Designing a minibinder against a beta-glucosidase-like protein

The most distinctive residue at this site is a glycine. It sits in a strand of the target, a beta-glucosidase-like protein from Lamiales, and offers its backbone to a strand of our 64-residue minibinder. All structures and outcomes here come from computation, and none has been measured.

The target sequence is MAPGRCSACHQGNSATEPYFVAHHLLLSHAAVVKLYREKYKATQKGEIGITLVTHWFVPYSNTTLDIKAAQRALDFVYGWFIHPVVYGMRDRLPQFTEEQIAMLKGSYDFLGLNYYTGNYAAHVFSHGGNISSTKDSRTRLTTDIKGVPIGTPTGVPIFYSYPKGLHDLLVYTKKYYNNPPIYITEAGMGDQKKEIAQDNINDPQRGGCECEGVRGVVIFGQL

The starting binder is MKKVINVKLPPNVLKILSAYDDPEESASDTLEIVIEPDDSLPKGILKATAKFKGYSGKLLLKLN

Co-folded model of the target and the binder:
């Protein structure tokens, strides 16, 4: 979803707005966690979690290039948000200051995951003429290989139910991101807690996400 | 039940956050947090919506 349509976003060109929005969302999240821990946690004894949305990415082929492409796609969508809060991240654009890194690192007690679809990822031999966040990954995403879909079609044309992808995402997160407590807060597959699943899978008009809920809050509401 | 909290952020937090501010930002240094139930979430988990300087984000709150 293009982030430049959110009224809450700062004015800027669409190629850099996803990074700027993500930067602000992460800092705002960390500030709320810091506030909660300083002023409310002792009284309420609560836990605060971060909601992340991602796909699972399967290499289009078994080549090293496509394996790396799948990892880059995951890093771009999932890693961009989870890495700063788990490990801190100094060297990326926009950069975080050392104080901001300290506030971000560990700013969650648990992880809420929203998962809807799998994709195949293939390496693109690109020169990078455009400065778009999707092109920065040098990855082509598909939902099929030679017409065979990655999973079961859903009511959303680009979403394919791929339960193995959720399993692999959870295993990956436990292994590479410090085995946090995880809640599946939304899944577009067999998790039909919502009464009207097709209405909740957002219309594929590409703007199924509200600017404030999706583009302006990539971490909390990409959907 | 819906709960709205408006808090002036402590100076140490404001200093950390100010590095990302738009120079034309005139919005308050007040953080607004709306805490409310959400039937789509697992039991025991509340939705918290944080708004600060024109940005909003959702967090999850689990009360023990």
């Amino acid at each position: 979803m293009a982030p430049g349509r959110c009224s809450a976003c700062h004015q800027g060109n669409s190629a850099t707005e996803p990074y700027f929005v993500a930067h602000h969302l992460l800092l705002s999240h960390a500030a709320v966690v810091k506030l909660y821990r300083e002023k409310y946690k002792a009284t309420q004894k609560g836990e605060i979690g971060i909601t992340l949305v991602t796909h699972w990415f399967v290499p289009y082929s078994n080549t090293t290039l496509d394996i790396k492409a799948a990892q880059r796609a995951l890093d771009f969508v999932y890693g961009w948000f989870i890495h700063p809060v788990v490990y801190g991240m100094r060297d990326r654009l926009p950069q975080f200051t050392e104080e901001q890194i300290a506030m971000l690192k560990g700013s969650y007690d648990f992880l809420g995951l929203n998962y809807y679809t799998g994709n195949y990822a293939a390496h693109v031999f690109s020169h990078g003429g455009n400065i778009s966040s999707t092109k920065d990954s040098r990855t082509r995403l598909t939902t099929d290989i030679k017409g065979v879909p990655i999973g079961t079609p859903t009511g959303v044309p680009i979403f394919y139910s791929y339960p193995k992808g959720l399993h692999d995402l959870l295993v990956y997160t436990k292994k590479y991101y410090n085995n946090p407590p995880i809640y599946i807060t939304e899944a577009g597959m067999g998790d039909q807690k919502k009464e009207i699943a097709q209405d909740n899978i957002n219309d594929p008009q590409r703007g199924g996400c509200e600017c404030e809920g999706v583009r302006g809050v990539v971490i909390f509401g990409q959907l | 039940m819906k709960k709205v909290i408006n808090v002036k952020l402590p100076p140490n937090v404001l200093k950390i956050l100010s590095a990302y501010d738009d120079p034309e930002e005139s919005a308050s240094d007040t953080l607004e947090i709306v805490i409310e139930p959400d039937d789509s979430l697992p039991k025991g988990i509340l939705k918290a919506t944080a708004k600060f300087k024109g940005y909003s984000g959702k967090l999850l709150l689990k009360l023990n």

That glycine is target G49. The binder's fourth strand pairs with it through L60, and with target E47 through K62, while the binder's helix lies against target helices. Each mutant is compared with the reference, the best design so far, beginning with the starting binder.

We begin with K58Q, in the fourth strand, where the lysine only grazes target F220. As a variant of the reference, it is predicted to be about equally effective. The glutamine brushes target T51 instead, so the charge seems to matter little. We keep the lysine.

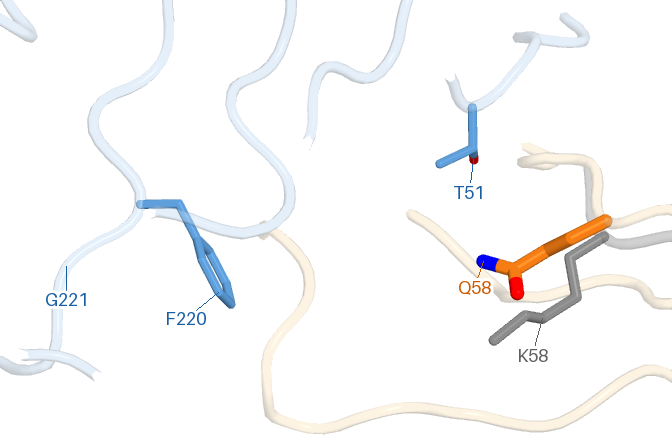
K58Q near target T51 and F220, with the old side chain gray, the new one orange and target residues blue. Here and below, any dashes link polar atoms that lie close in one sampled model; only those that persist from model to model count as bonds in the text.

Next come A19L, L41V and L59R together. In the binder's loops, A19 skims target Q100 and L41 rests on target T185, while L59, in the fourth strand, packs against target H29, V32 and I48. The binder is now expected to bind less readily, and the reference stands. No reliable pose emerges. A charged arginine in a largely greasy spot is my suspect, but the swaps cannot be separated.

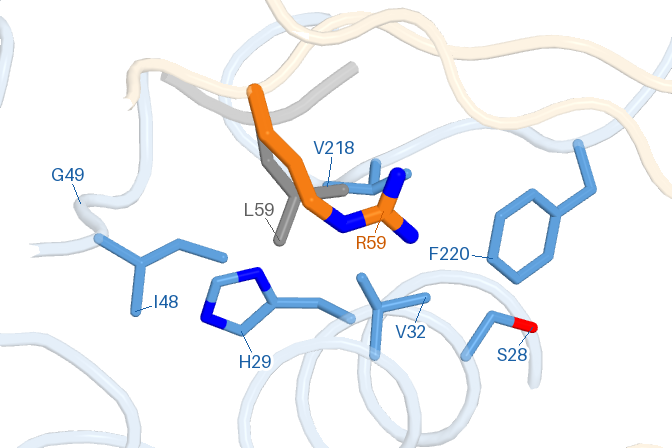
L59R among target H29, V32 and I48.

Another mutant combines I45F, G57A and K58H. I45, in the third strand, leans on target Y183, G57 has no steady partner, and K58 grazes target F220. With these swaps the predicted affinity rises, and this becomes the reference. F45 reaches target F110 as well as Y183, A57 meets target H29, and H58 brushes target T51. The pose shifts, costing binder L31 and P42 their packing. Added nonpolar contact may explain the gain, though no single swap can claim it.

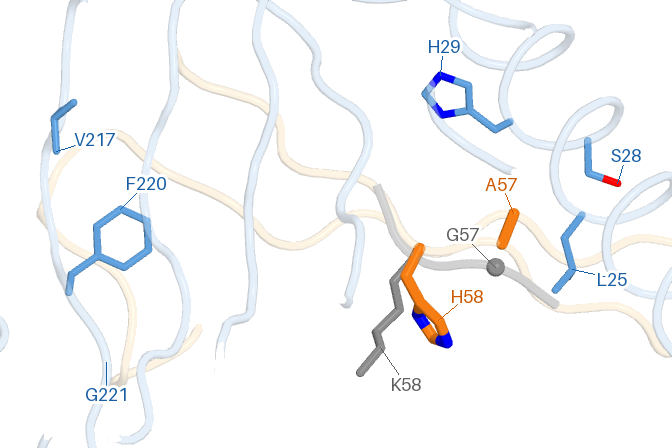
G57A and K58H near target S28, H29 and F220.

L59G removes the side chain lying against target H29, V32 and I48. Our model suggests that this severely hinders recognition, so the leucine stays. The binder finds no dependable pose, probably because glycine leaves the pocket empty and loosens the strand that pairs with the target.

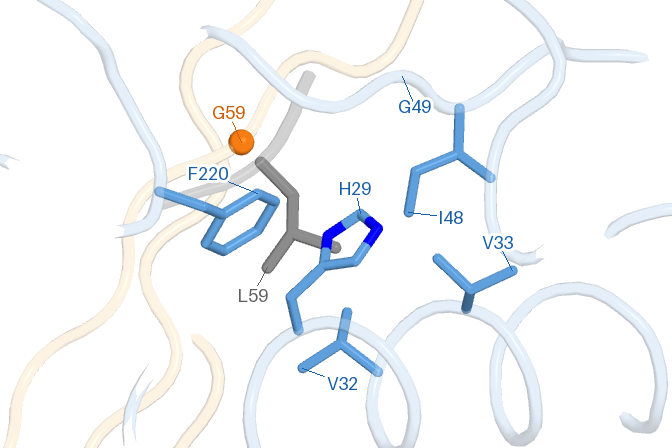
L59G beside target H29, V32 and I48.

K15Y changes a lysine in the binder's helix that forms a salt bridge with target E99. The variant is predicted to bind far less strongly and is dropped. It cannot be placed with confidence. Tyrosine cannot replace the charge pairing, although its bulk could also be to blame.

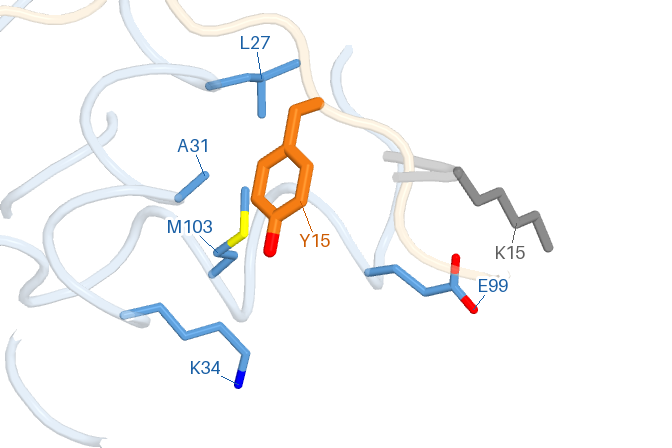
K15Y near target E99 and M103, with the variant laid onto the earlier design's pose.

In the same helix, V13E replaces a valine that packs against target K34. This mutant is modelled as a stronger binder and becomes the reference. The glutamate forms a salt bridge with K34, and the pose shifts to bring binder A50 onto target S28. Pairing with the lysine plausibly outweighs having the like charge of target E38 nearby.

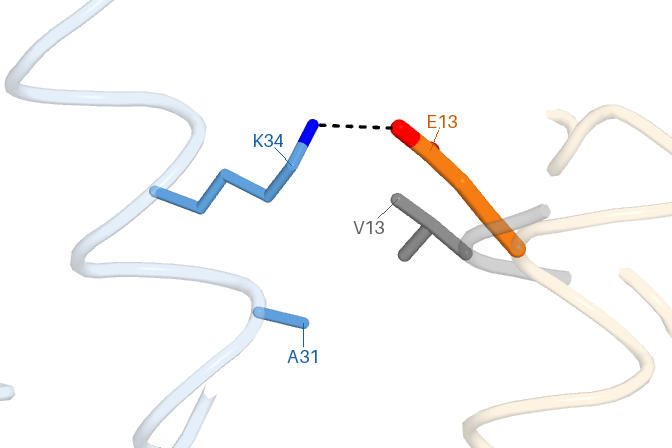
V13E beside target A31 and K34.

D21N and D22I remove neighbouring charges from the loop after the helix, where D21 grazes target F20 and D22 packs against it. The binder is now predicted to bind less readily, so both aspartates stay. Neither new residue holds a steady contact, and in the shifted pose binder A57 gains target H29 while A50 loses target S28. The aspartates may help shape this loop.

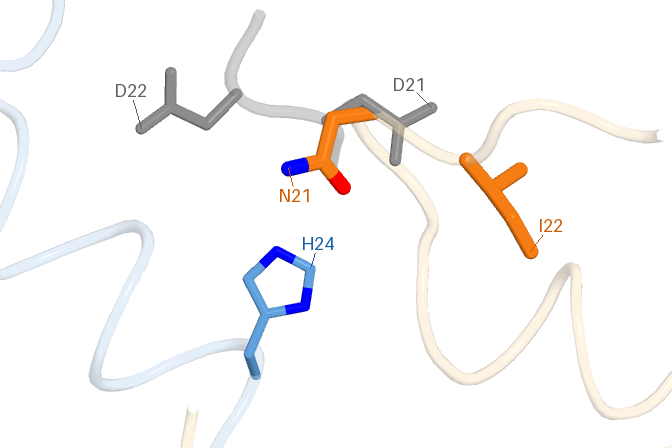
D21N and D22I near target H24, with the old binder laid onto the new pose.

P42F comes paired with K62N. The loop proline has no steady contact, while K62 pairs with the backbone of target E47 and lies across target F110 and Y183. With this pair the computed affinity falls, and the reference is unchanged. F42 makes broad new contact with target Y183, I184 and V214 through G216, and binder L61 gains target I48. But N62, though still paired, no longer reaches Y183, and the shifted binder loses the hydrogen bond from its N64 to the backbone of target K45. The new packing may come at the expense of the binder's tail.

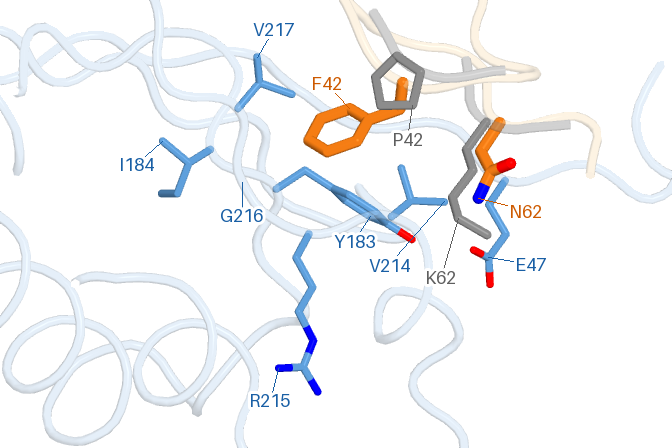
P42F and K62N near target E47, Y183, I184 and V214 through G216.

L61I alters a fourth-strand leucine that rests on target Y36. The model suggests that it hinders recognition, and we keep the leucine. The isoleucine retains Y36 and adds target I48, and the pose moves to put binder I33 on target L35. These contacts do not explain the loss; perhaps branching so near the backbone fits poorly.

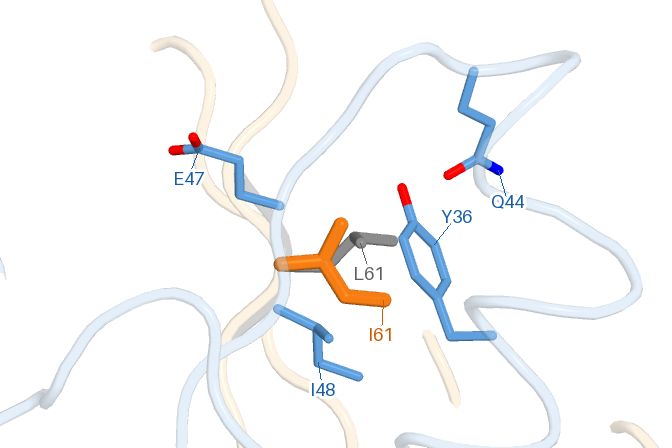
L61I near target Y36 and I48.

L59Y puts an aromatic ring where leucine meets target H29, V32 and I48. This variant is expected to bind much less strongly and is discarded. No credible pose is found. Since glycine also fails here, I infer a pocket that needs filling but has little room for a large ring with a polar tip.

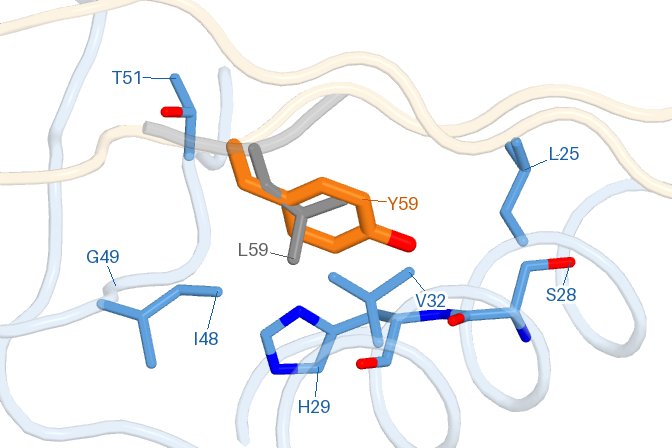
L59Y among target H29, V32, I48 and G49.

A48V enlarges a third-strand alanine that has no steady contact with the target. It is predicted to be a stronger binder than the reference, which it replaces. The valine just reaches target V32, and binder A19 settles against target H23. That is little new contact, so valine's preference for strands may also contribute.

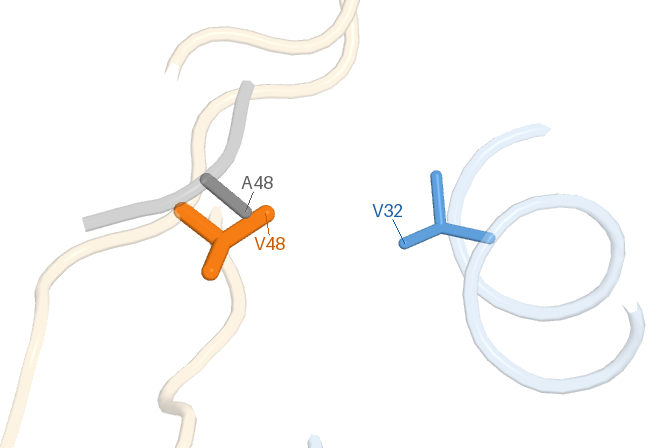
A48V beside target V32.

Y55L replaces the fourth-strand tyrosine lying on target V21 and H24. The binder is now expected to bind less readily, so the tyrosine stays. Leucine touches the same residues, but binder A19 leaves target H23 and binder E25 loses a hydrogen bond to target H24. A flat ring probably suits the histidine's surface better.

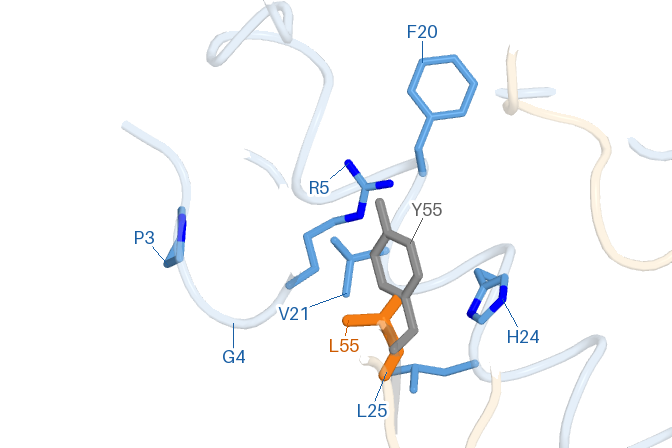
Y55L beside target V21 and H24.

A50G and S56A are made together. A50, in the third strand, packs on target S28, and S56, in the fourth, only skims target R5 and L25. With both swaps the predicted affinity rises, giving a new reference. G50 lightly touches target S28 and V32, and A56 forms backbone hydrogen bonds with target R5 and S7. Binder V7 and L31 gain packing on target L35 and A31, respectively. E13 now packs against target K34 without the salt bridge, and the A19 and E25 contacts disappear. The added backbone pairing is a likely source of the gain, but either swap could enable it.

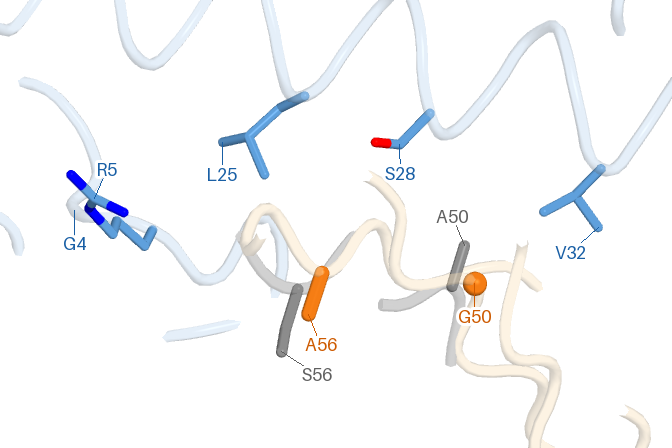
A50G and S56A near target R5, L25, S28 and V32.

F52S, Y55Q and A57S make the third and fourth strands more polar. F52 grazes target S28, Y55 packs on target R5, V21 and H24 and hydrogen-bonds to S28 through backbone, and A57 sits against target S28 and H29. Our model suggests that the combination greatly hinders recognition, and it is set aside. S52 still grazes S28, Q55 keeps only V21, and S57 retains H29 while bonding to the backbone of target L25. The pose shifts, and binder E13, L17 and L41 lose packing. Losing the ring at 55 fits the leucine result, though all the swaps may contribute.

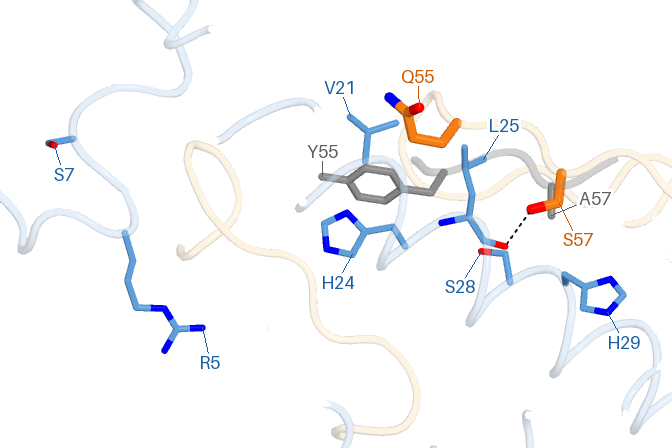
Y55Q and A57S near target V21, H24, L25 and H29.

Then come F45Y, Y55W and L59G. F45 now lies against target F110, Y183 and F220, Y55 covers target R5, V21 and H24, and L59 fills its pocket at target H29, V32 and I48. This variant is predicted to bind far less strongly, and the reference holds. In a shifted pose, Y45 loses F220, W55 loses R5 and the bond to target S28, and G59 merely brushes target G49 and I219. L59G was very damaging alone, so we learn little about the aromatic swaps.

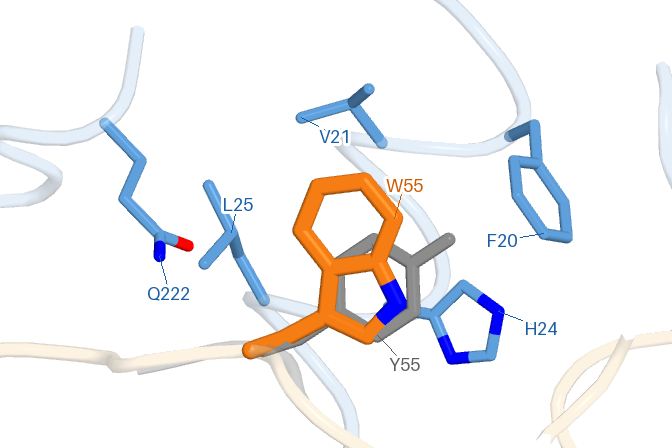
Y55W near target V21 and H24, with the old binder laid onto the new pose.

V7D, F45L and K62R touch separate strands. V7 packs on target L35, F45 on target F110, Y183 and F220, and K62 on F110 and Y183 while pairing with target E47. The mutant is modelled as a weaker binder and is not kept. D7 retains L35 and adds a salt bridge to target K39, L45 loses F220, and R62 trades packing on Y183 for a hydrogen bond. Meanwhile binder Y55 leaves target R5, and A56 loses its backbone bonds to target R5 and S7. The new polar contacts apparently fail to make up for this.

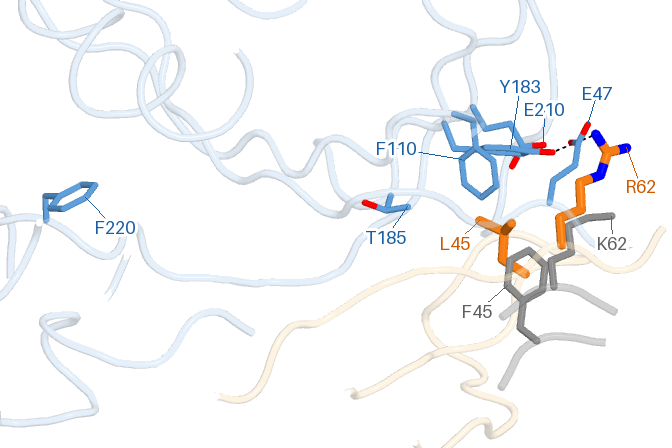
F45L and K62R near target E47, F110, Y183 and F220.

Back in the helix, I16E replaces an isoleucine that packs against target E99 and Q100. The binder is now predicted to bind less readily, so we keep the isoleucine. The backbone hydrogen bond to Q100 survives and binder E13 regains its salt bridge with target K34, but the packing at 16 is gone. Placing an acid beside E99 probably adds repulsion.

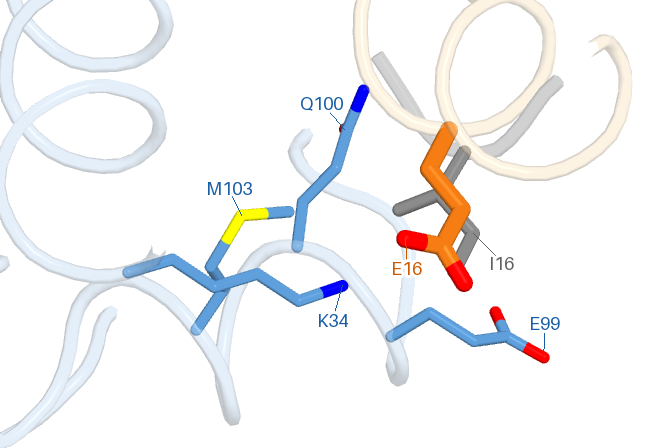
I16E near target E99 and Q100.

F45I restores the starting residue where phenylalanine touches target F110, Y183 and F220. With this swap the computed affinity stays about where it was, and the reference keeps F45. The isoleucine touches only Y183, and binder P42 loses F220. The ring's extra contacts therefore seem dispensable in this background, which cautions against crediting it for the earlier gain.

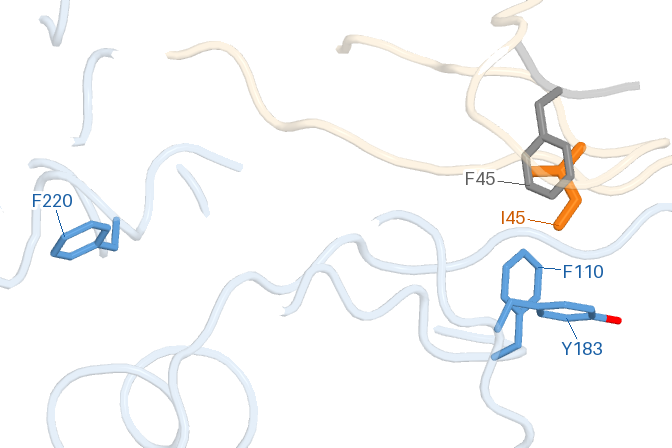
F45I near target F110, Y183 and F220.

The best design carries V13E, I45F, A48V, A50G, S56A, G57A and K58H. It is predicted to bind far better than the starting binder, with a confidently modelled interface.

Its sequence is MKKVINVKLPPNELKILSAYDDPEESASDTLEIVIEPDDSLPKGFLKVTGKFKGYAAHLLLKLN

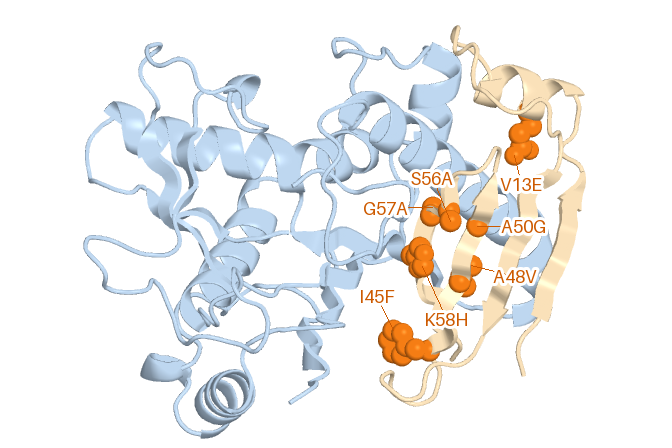
The final complex, with the target pale blue, the binder pale orange and side chains that differ from the start as orange spheres.

The predictions favor a binder whose fourth strand carries the interface, pairing its backbone with target R5 and S7 at position 56, T51 at 58, G49 at 60 and E47 at 62. Along that strand they favor leucine at 59 above all, against target H29, V32 and I48, with leucine at 61 on target Y36 and tyrosine at 55 over target V21 and H24. Alanines at 56 and 57, glycine at 50 and lysine at 62 fit well, though none was tested alone. Valine is preferred to alanine at 48, and either phenylalanine or isoleucine serves at 45, against target Y183.

In the helix, the predictions favor glutamate at 13 beside target K34, lysine at 15 near target E99, and a nonpolar side chain at 16. They argue against emptying or overfilling the pocket at 59, putting tyrosine at 15 or an acid at 16, and replacing both loop aspartates at 21 and 22. Extra contacts alone are a poor guide, since several mutants gain them and are still predicted to bind more weakly.